# Side-chain preferences of a minibinder against a Bacillota ASCH domain-containing protein

The target is an ASCH domain-containing protein from Bacillota, or possibly one domain of it: MESTVKVLSLKEPWASLIAFGPKRIETRSWRTRYRGPLYIHASAARPSRSDPHIRELSELLPGREPACGLILCRCLLTGCVPMDEEFLSSMTDPTERLCGEYAPGRFAWLLGDVQVLSEPVPAKGRLGIWTFTLPDSQL

The starting design is a 64-residue minibinder: QFSERKIDKVIKEILSDFTEEEKEFIKEMLKQDGGIESIEEEIDRSVDDPEKKSVREFLKKLEQ

A model of the two together, with the target as the first chain:
Amino acid sequence: MESTVKVLSLKEPWASLIAFGPKRIETRSWRTRYRGPLYIHASAARPSRSDPHIRELSELLPGREPACGLILCRCLLTGCVPMDEEFLSSMTDPTERLCGEYAPGRFAWLLGDVQVLSEPVPAKGRLGIWTFTLPDSQL
Amino acid sequence: QFSERKIDKVIKEILSDFTEEEKEFIKEMLKQDGGIESIEEEIDRSVDDPEKKSVREFLKKLEQ
Repeated sequence: MESTVKVLSLKEPWASLIAFGPKRIETRSWRTRYRGPLYIHASAARPSRSDPHIRELSELLPGREPACGLILCRCLLTGCVPMDEEFLSSMTDPTERLCGEYAPGRFAWLLGDVQVLSEPVPAKGRLGIWTFTLPDSQL
Repeated sequence: QFSERKIDKVIKEILSDFTEEEKEFIKEMLKQDGGIESIEEEIDRSVDDPEKKSVREFLKKLEQ
């Protein structure tokens, strides 16, 4: 038996930083009104491992290999906050700032209740928030 | 701002490989200031298929 779920694609290491690491705010240039269960997909796109920023992020995930084309976890999308001057001055968590892009005109998507799937699910990455059919054992 | 008719015409001609959900996402982004940059960012983050990364031609057609 199967159910449809909402999915968001991210590159590694950002997807793994949500699933296995400390990242709980996703930063995007667009807002959403969706609230509720959200599955996190690690796209097959591969950032350069020689990039110093990627190396710094990878230190938050010791011993883990990047995922490739896999749904890793479920979380709960609880908020979508515009990054105005007040937000940017008050959001000072250095780990979240390392794990996202904080700039005027962008949006902070607040994620909670992260639950890693018992088995990662292969899927092709898609734009925006997209629907996918999962077996009920992964709900 | 682009008209919805022009967006629909160019989407039909160029983005046939995108799902209907993806086409709708693109339409919503094009209604926003800075939407072209947002589409480019999303392609870079989430699309595994090299053919879908050729969305640049789609954006050029819209600007005509």

The site combines a target loop bearing R126 and L127 with a strand region bearing E26, R28 and W30. Binder helix 2 lies against target L127 and W30, while helix 3 faces charged target residues, including K11, R28 and R106.

All structures and outcomes here are computed, not measured, and come from comparing predicted interfaces. Each mutant is made from, and ranked against, the best design so far, called the working design.

## Contacts along helices 2 and 3

E21N shortens a helix 2 glutamate that touches target T131 and hydrogen-bonds to its side chain and backbone. The mutant ranks higher and becomes the working design. N21 bonds instead to the backbone of target I129, while binder V47 gains contact with target R126 and binder E51 pairs with target K124. The benefit may come from this wider adjustment.

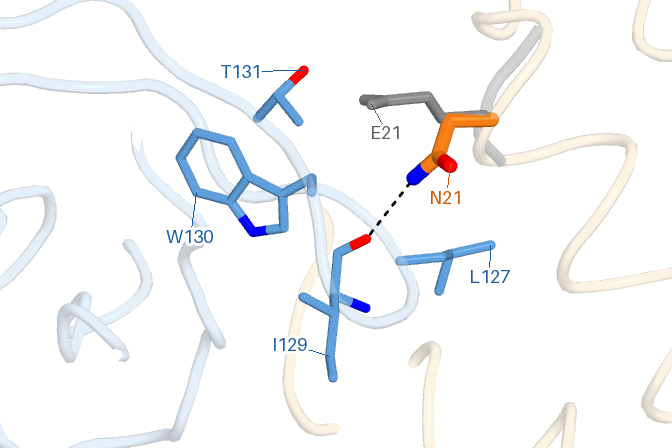
E21N near target I129 and T131, with the old side chain gray, the new one orange and target residues blue. These views use one predicted model apiece and draw its polar contacts as dashes; the description keeps to bonds found in a majority of the models.

S46A removes the hydroxyl from a helix 3 serine resting against target L127. It ranks lower. Alanine still touches that leucine, so the contacts leave the drop unexplained.

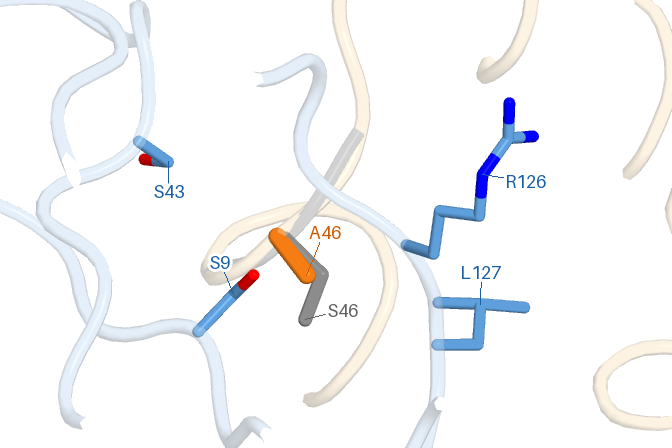
S46A beside target R126 and L127.

In helix 3, E41L replaces a glutamate that hydrogen-bonds to target S29 and forms a salt bridge with target R106, close to target E101. This mutant ranks far lower. Leucine finds no stable partner, suggesting that the polar bonds outweigh any repulsion between the two glutamates.

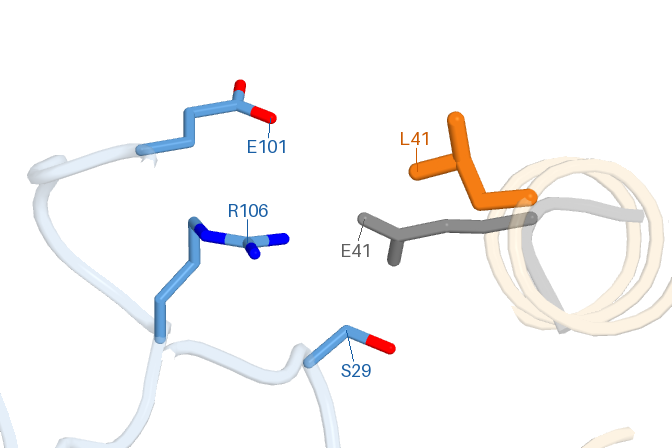
E41L among target S29, E101 and R106.

I26Y puts an aromatic ring in place of a helix 2 isoleucine that contacts target L127. The ranking falls steeply, and the binder cannot be placed reliably. Tyrosine may be too bulky for this space.

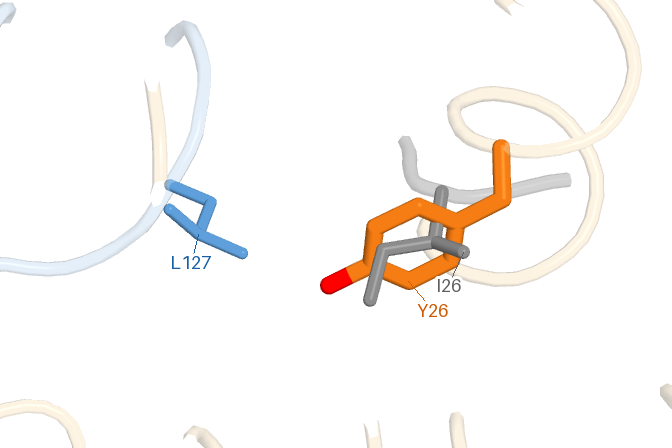
I26Y next to target L127.

F18L, at a binder loop residue that grazes target L127, is paired with S46A, whose serine rests on the same leucine. Together they rank lower. L18 has no lasting contact, and A46 meets target R126 as binder V47 leaves it. Since S46A alone also ranks lower, F18L need not be responsible.

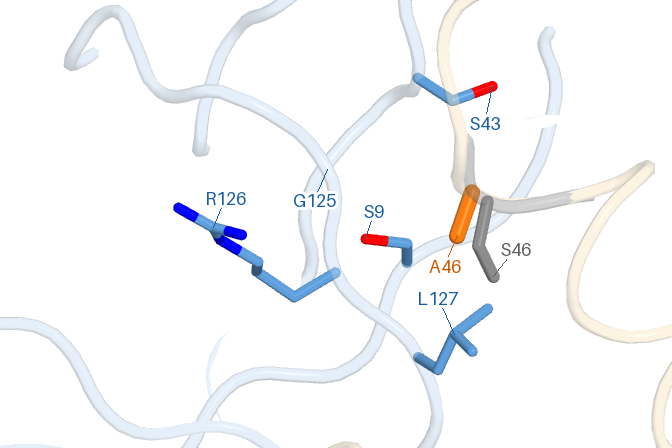
S46A, from the pair with F18L, near target G125, R126 and L127.

E22V is combined with I26Y. Both original residues touch target L127; E22 also hydrogen-bonds to its backbone and forms a salt bridge with target R126. The mutant ranks much lower. No dependable binding arrangement emerges, as with I26Y alone, so the valine's own effect is unknown.

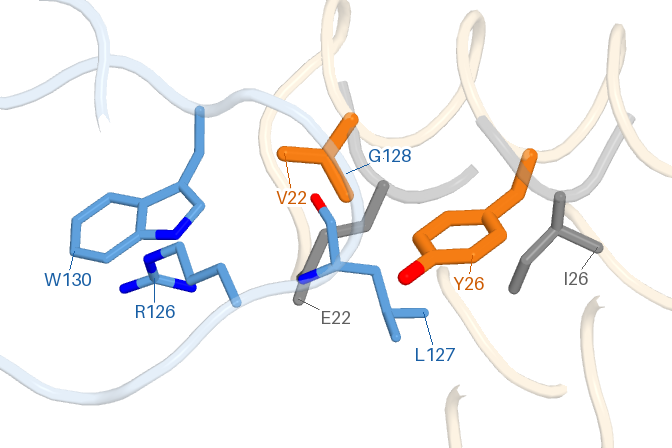
E22V and I26Y laid onto the working design's pose, near target R126 and L127.

## The surface around target R28 and the neighbouring loop

R45Q neutralises a helix 3 arginine. On the target, this arginine pairs with E26, bonds to the T27 backbone and touches K11 and R28, lying near the positive charges of R28 and R106. The mutant ranks higher and is carried forward. Q45 hydrogen-bonds to target R28 and keeps a main-chain bond to target S43. Turning repulsion into a hydrogen bond probably more than repays the lost salt bridge.

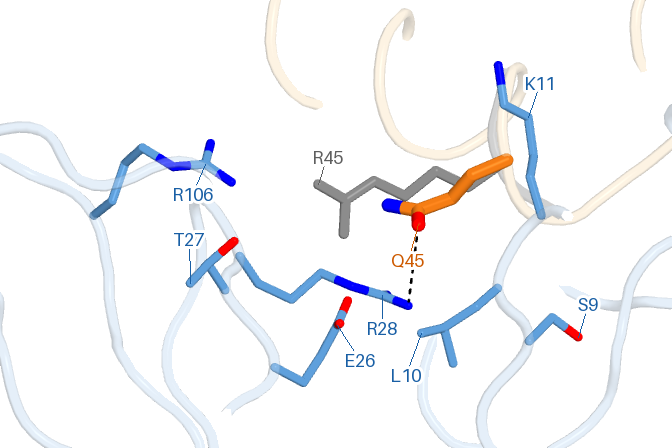
R45Q among target K11, E26, R28 and R106.

Q45K exchanges that glutamine, which touches target K11 and bonds to target R28, for lysine. The result ranks far lower. Lysine restores the salt bridge to target E26 but again sets a positive charge against target R28, supporting the inference that a neutral side chain suits this spot.

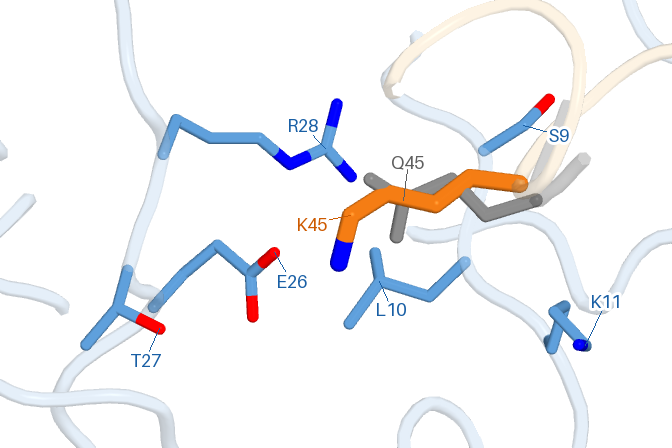
Q45K near target K11, E26 and R28.

E22S shortens the glutamate that holds target R126 and L127, while Q32L alters a binder loop residue with no regular target contact. The pair ranks lower. S22 only brushes target L127, L32 finds no partner, and the binder shifts position. The lost salt bridge is a plausible cause, though this mutant cannot separate the substitutions.

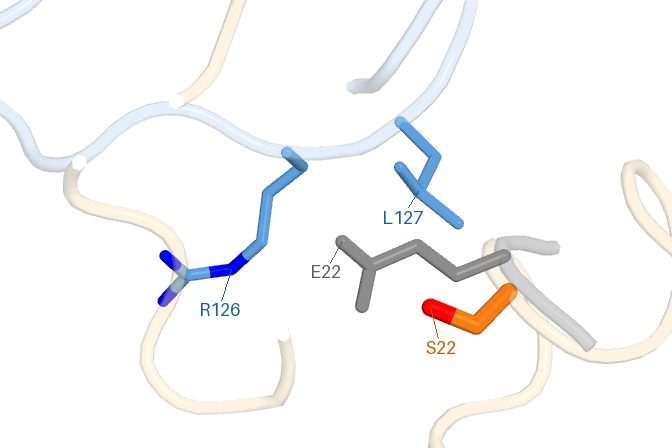
E22S, from the pair with Q32L, beside target R126 and L127.

N21Q and V47L each add a carbon, one to the asparagine bonded to the backbone of target I129, the other to a loop valine lying on target R126 and L127. The mutant ranks higher, and both substitutions enter the working design. Q21 bonds to the backbones of target L127 and I129 and rests on target W130, while L47 keeps the valine's partners. Glutamine's longer reach may help, but neither change is tested alone.

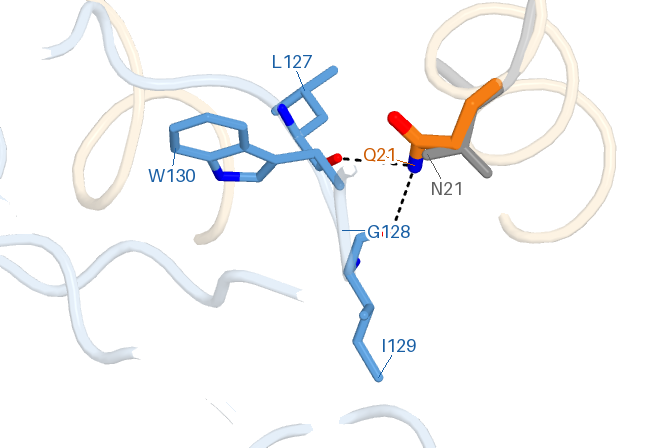
N21Q alongside target L127, I129 and W130.

E22S and Q45K together alter the glutamate paired with target R126 and the glutamine that now touches target L10, K11 and R28. They rank below the working design. S22 keeps the bond to the backbone of target L127 but has no salt bridge, and K45 approaches target R28 while pairing with target E26. Both charge changes may hurt, although the contacts do not explain why the drop is smaller than for Q45K in the earlier design.

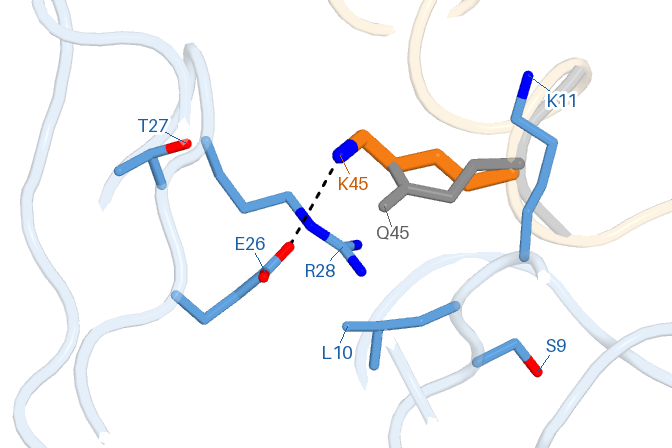
Q45K, from the pair with E22S, near target E26 and R28.

## Around target R126 and S29

T19S trims a binder loop threonine lying against target R126, and S46A alters a serine that now only skims target S9, S43 and G125 to L127. The ranking is essentially unchanged, and neither is kept. S19 grazes target R126, and A46 retains the serine's light contacts. The cost of S46A may therefore depend on the surrounding sequence.

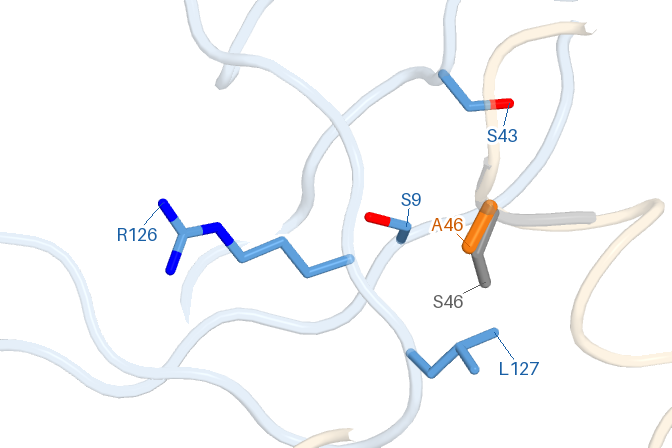
S46A, from the pair with T19S, among target S9, S43, R126 and L127.

E22S, at the partner of target R126, is next joined by S38I, at a helix 3 serine hydrogen-bonded to target S29. This combination ranks lower. S22 merely touches target L127, and I38 lies against target W30. Each position loses polar bonding, so either could be responsible on this evidence.

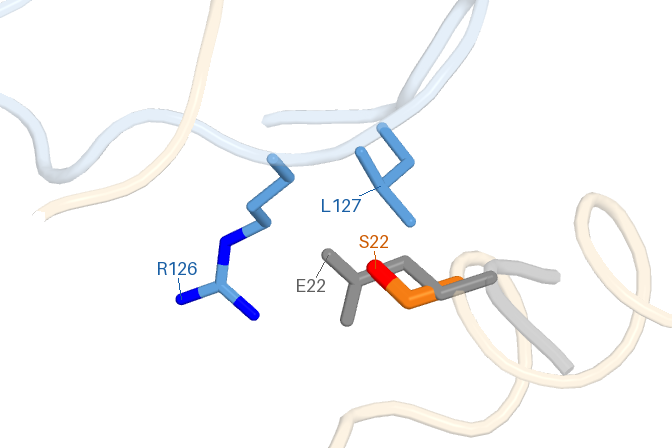
E22S, from the pair with S38I, facing target R126 and L127.

E22S alone isolates the glutamate that bridges to target R126 and bonds to the backbone of target L127. The mutant ranks lower. Serine touches the leucine but makes neither bond, and binder Q21 moves to target T131. Glutamate's length and charge both appear useful, and their loss may underlie the decline of each pair containing E22S.

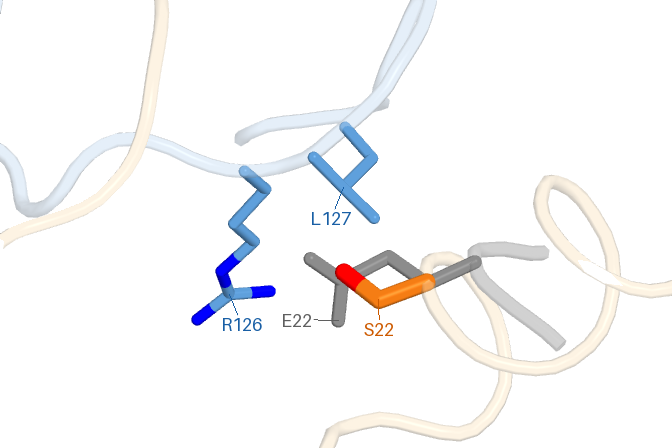
E22S with target R126 and L127.

By itself, S38I replaces the serine bonded to target S29. It ranks about level with the working design and is not retained. Packing against target W30 seems to offset the lost hydrogen bond, which points to E22S as the liability in their pair.

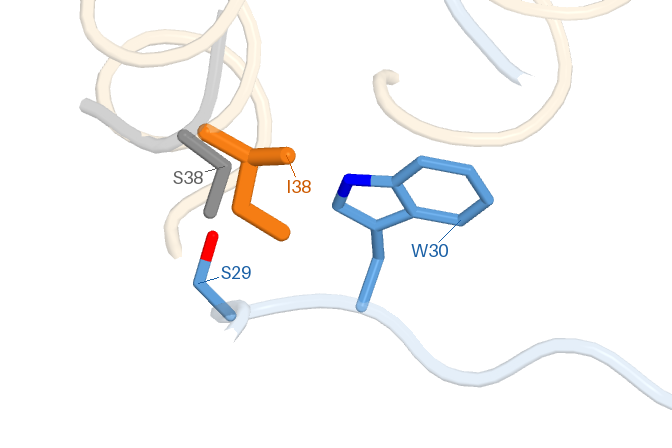
S38I beside target S29 and W30.

## The start of helix 4 and the surface around target L127

D49E lengthens a helix 4 aspartate that has no persistent target contact. The ranking holds steady, and the working design stays as it is. Glutamate also finds no partner, as might be expected of a conservative change outside the interface.

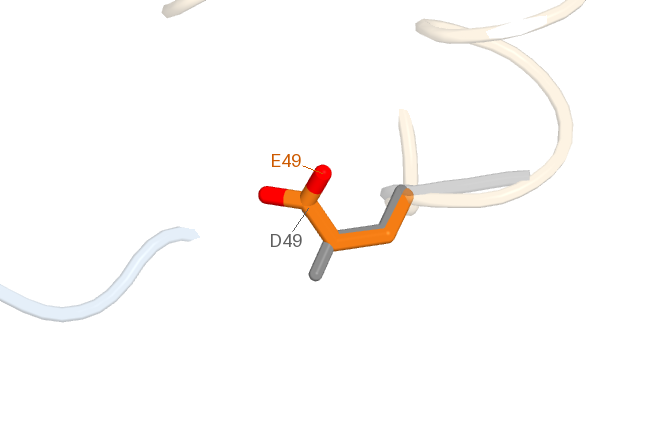
D49E, with no target residue close enough to draw.

L47R introduces a charge where the binder's loop leucine lies on target R126 and L127. It ranks far lower. The packing disappears and R47 sits near the like charge of target R126, so repulsion and lost nonpolar contact probably both contribute.

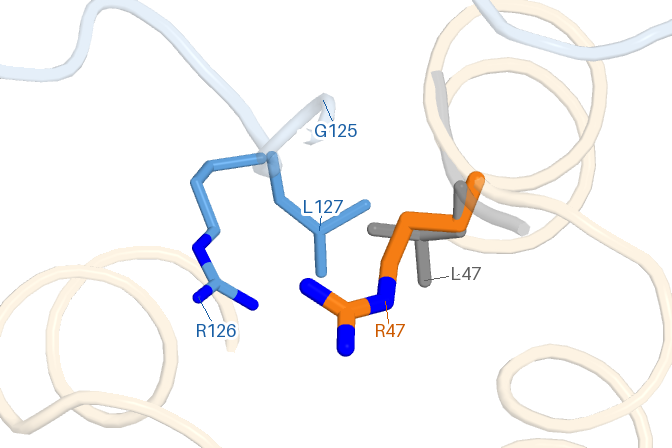
L47R near target G125, R126 and L127.

Q21F and L47Y place aromatic rings at the glutamine bonded to the backbones of target L127 and I129 and at the leucine covering target R126 and L127. The double mutant ranks much lower. F21 makes only glancing contact, Y47 keeps only target L127, and binder E22 loses its salt bridge. Phenylalanine cannot supply glutamine's hydrogen bonds and tyrosine may fit poorly, but their shares are unresolved.

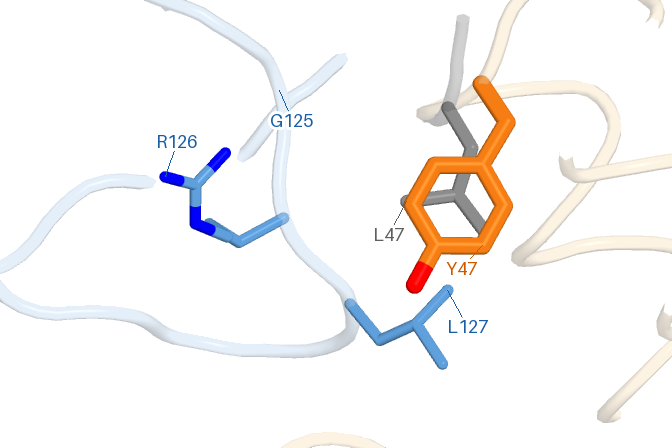
L47Y beside target G125, R126 and L127.

F25Q substitutes a polar amide for the helix 2 ring that lies against target W30, L127 and G128. The mutant ranks far below the working design. Q25 still reaches target W30 and G128 but loses the leucine, suggesting that a broad nonpolar face is needed to span this patch.

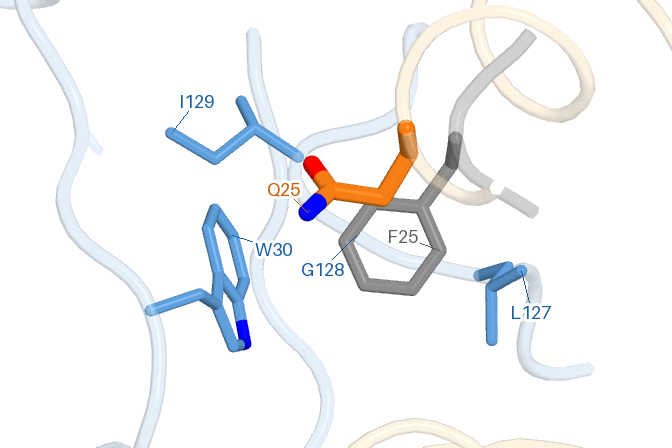
F25Q among target W30, L127 and G128.

## The interface as a whole

The best design carries E21Q (by way of asparagine), R45Q and V47L, and ranks far higher than the start, with a confidently predicted interface: QFSERKIDKVIKEILSDFTEQEKEFIKEMLKQDGGIESIEEEIDQSLDDPEKKSVREFLKKLEQ

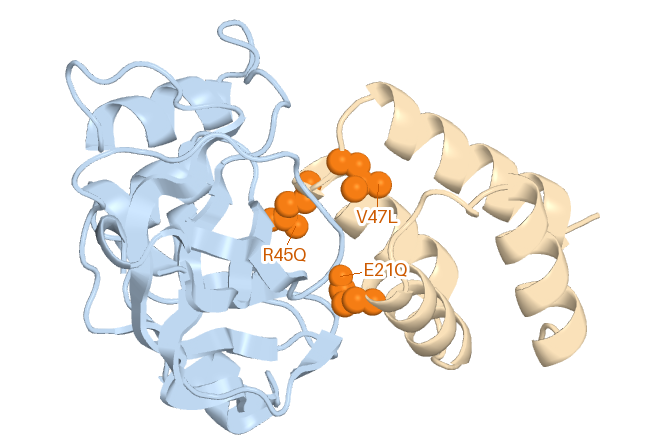
The final complex, with the target pale blue, the binder pale orange and side chains that differ from the start as orange spheres.

The predictions favor a nonpolar centre over target L127 and W30, formed by an aromatic ring at binder position 25 and aliphatic side chains at 26 and 47. Around it, they favor glutamates at binder positions 22 and 41, paired with target R126 and R106, and neutral amides at 21 and 45, bonded to the target's loop backbone and R28 respectively. Binder M29, E42 and D44 also contact the target in the model, but are untested. Binder positions 38 and 49 tolerate the substitutions tried.

For predicted binding, the changes to avoid are positive charge at binder position 45 or 47, serine at 22, leucine at 41, glutamine at 25, tyrosine at 26, and aromatic rings at 21 and 47 together. Serine remains a safer choice than alanine at 46.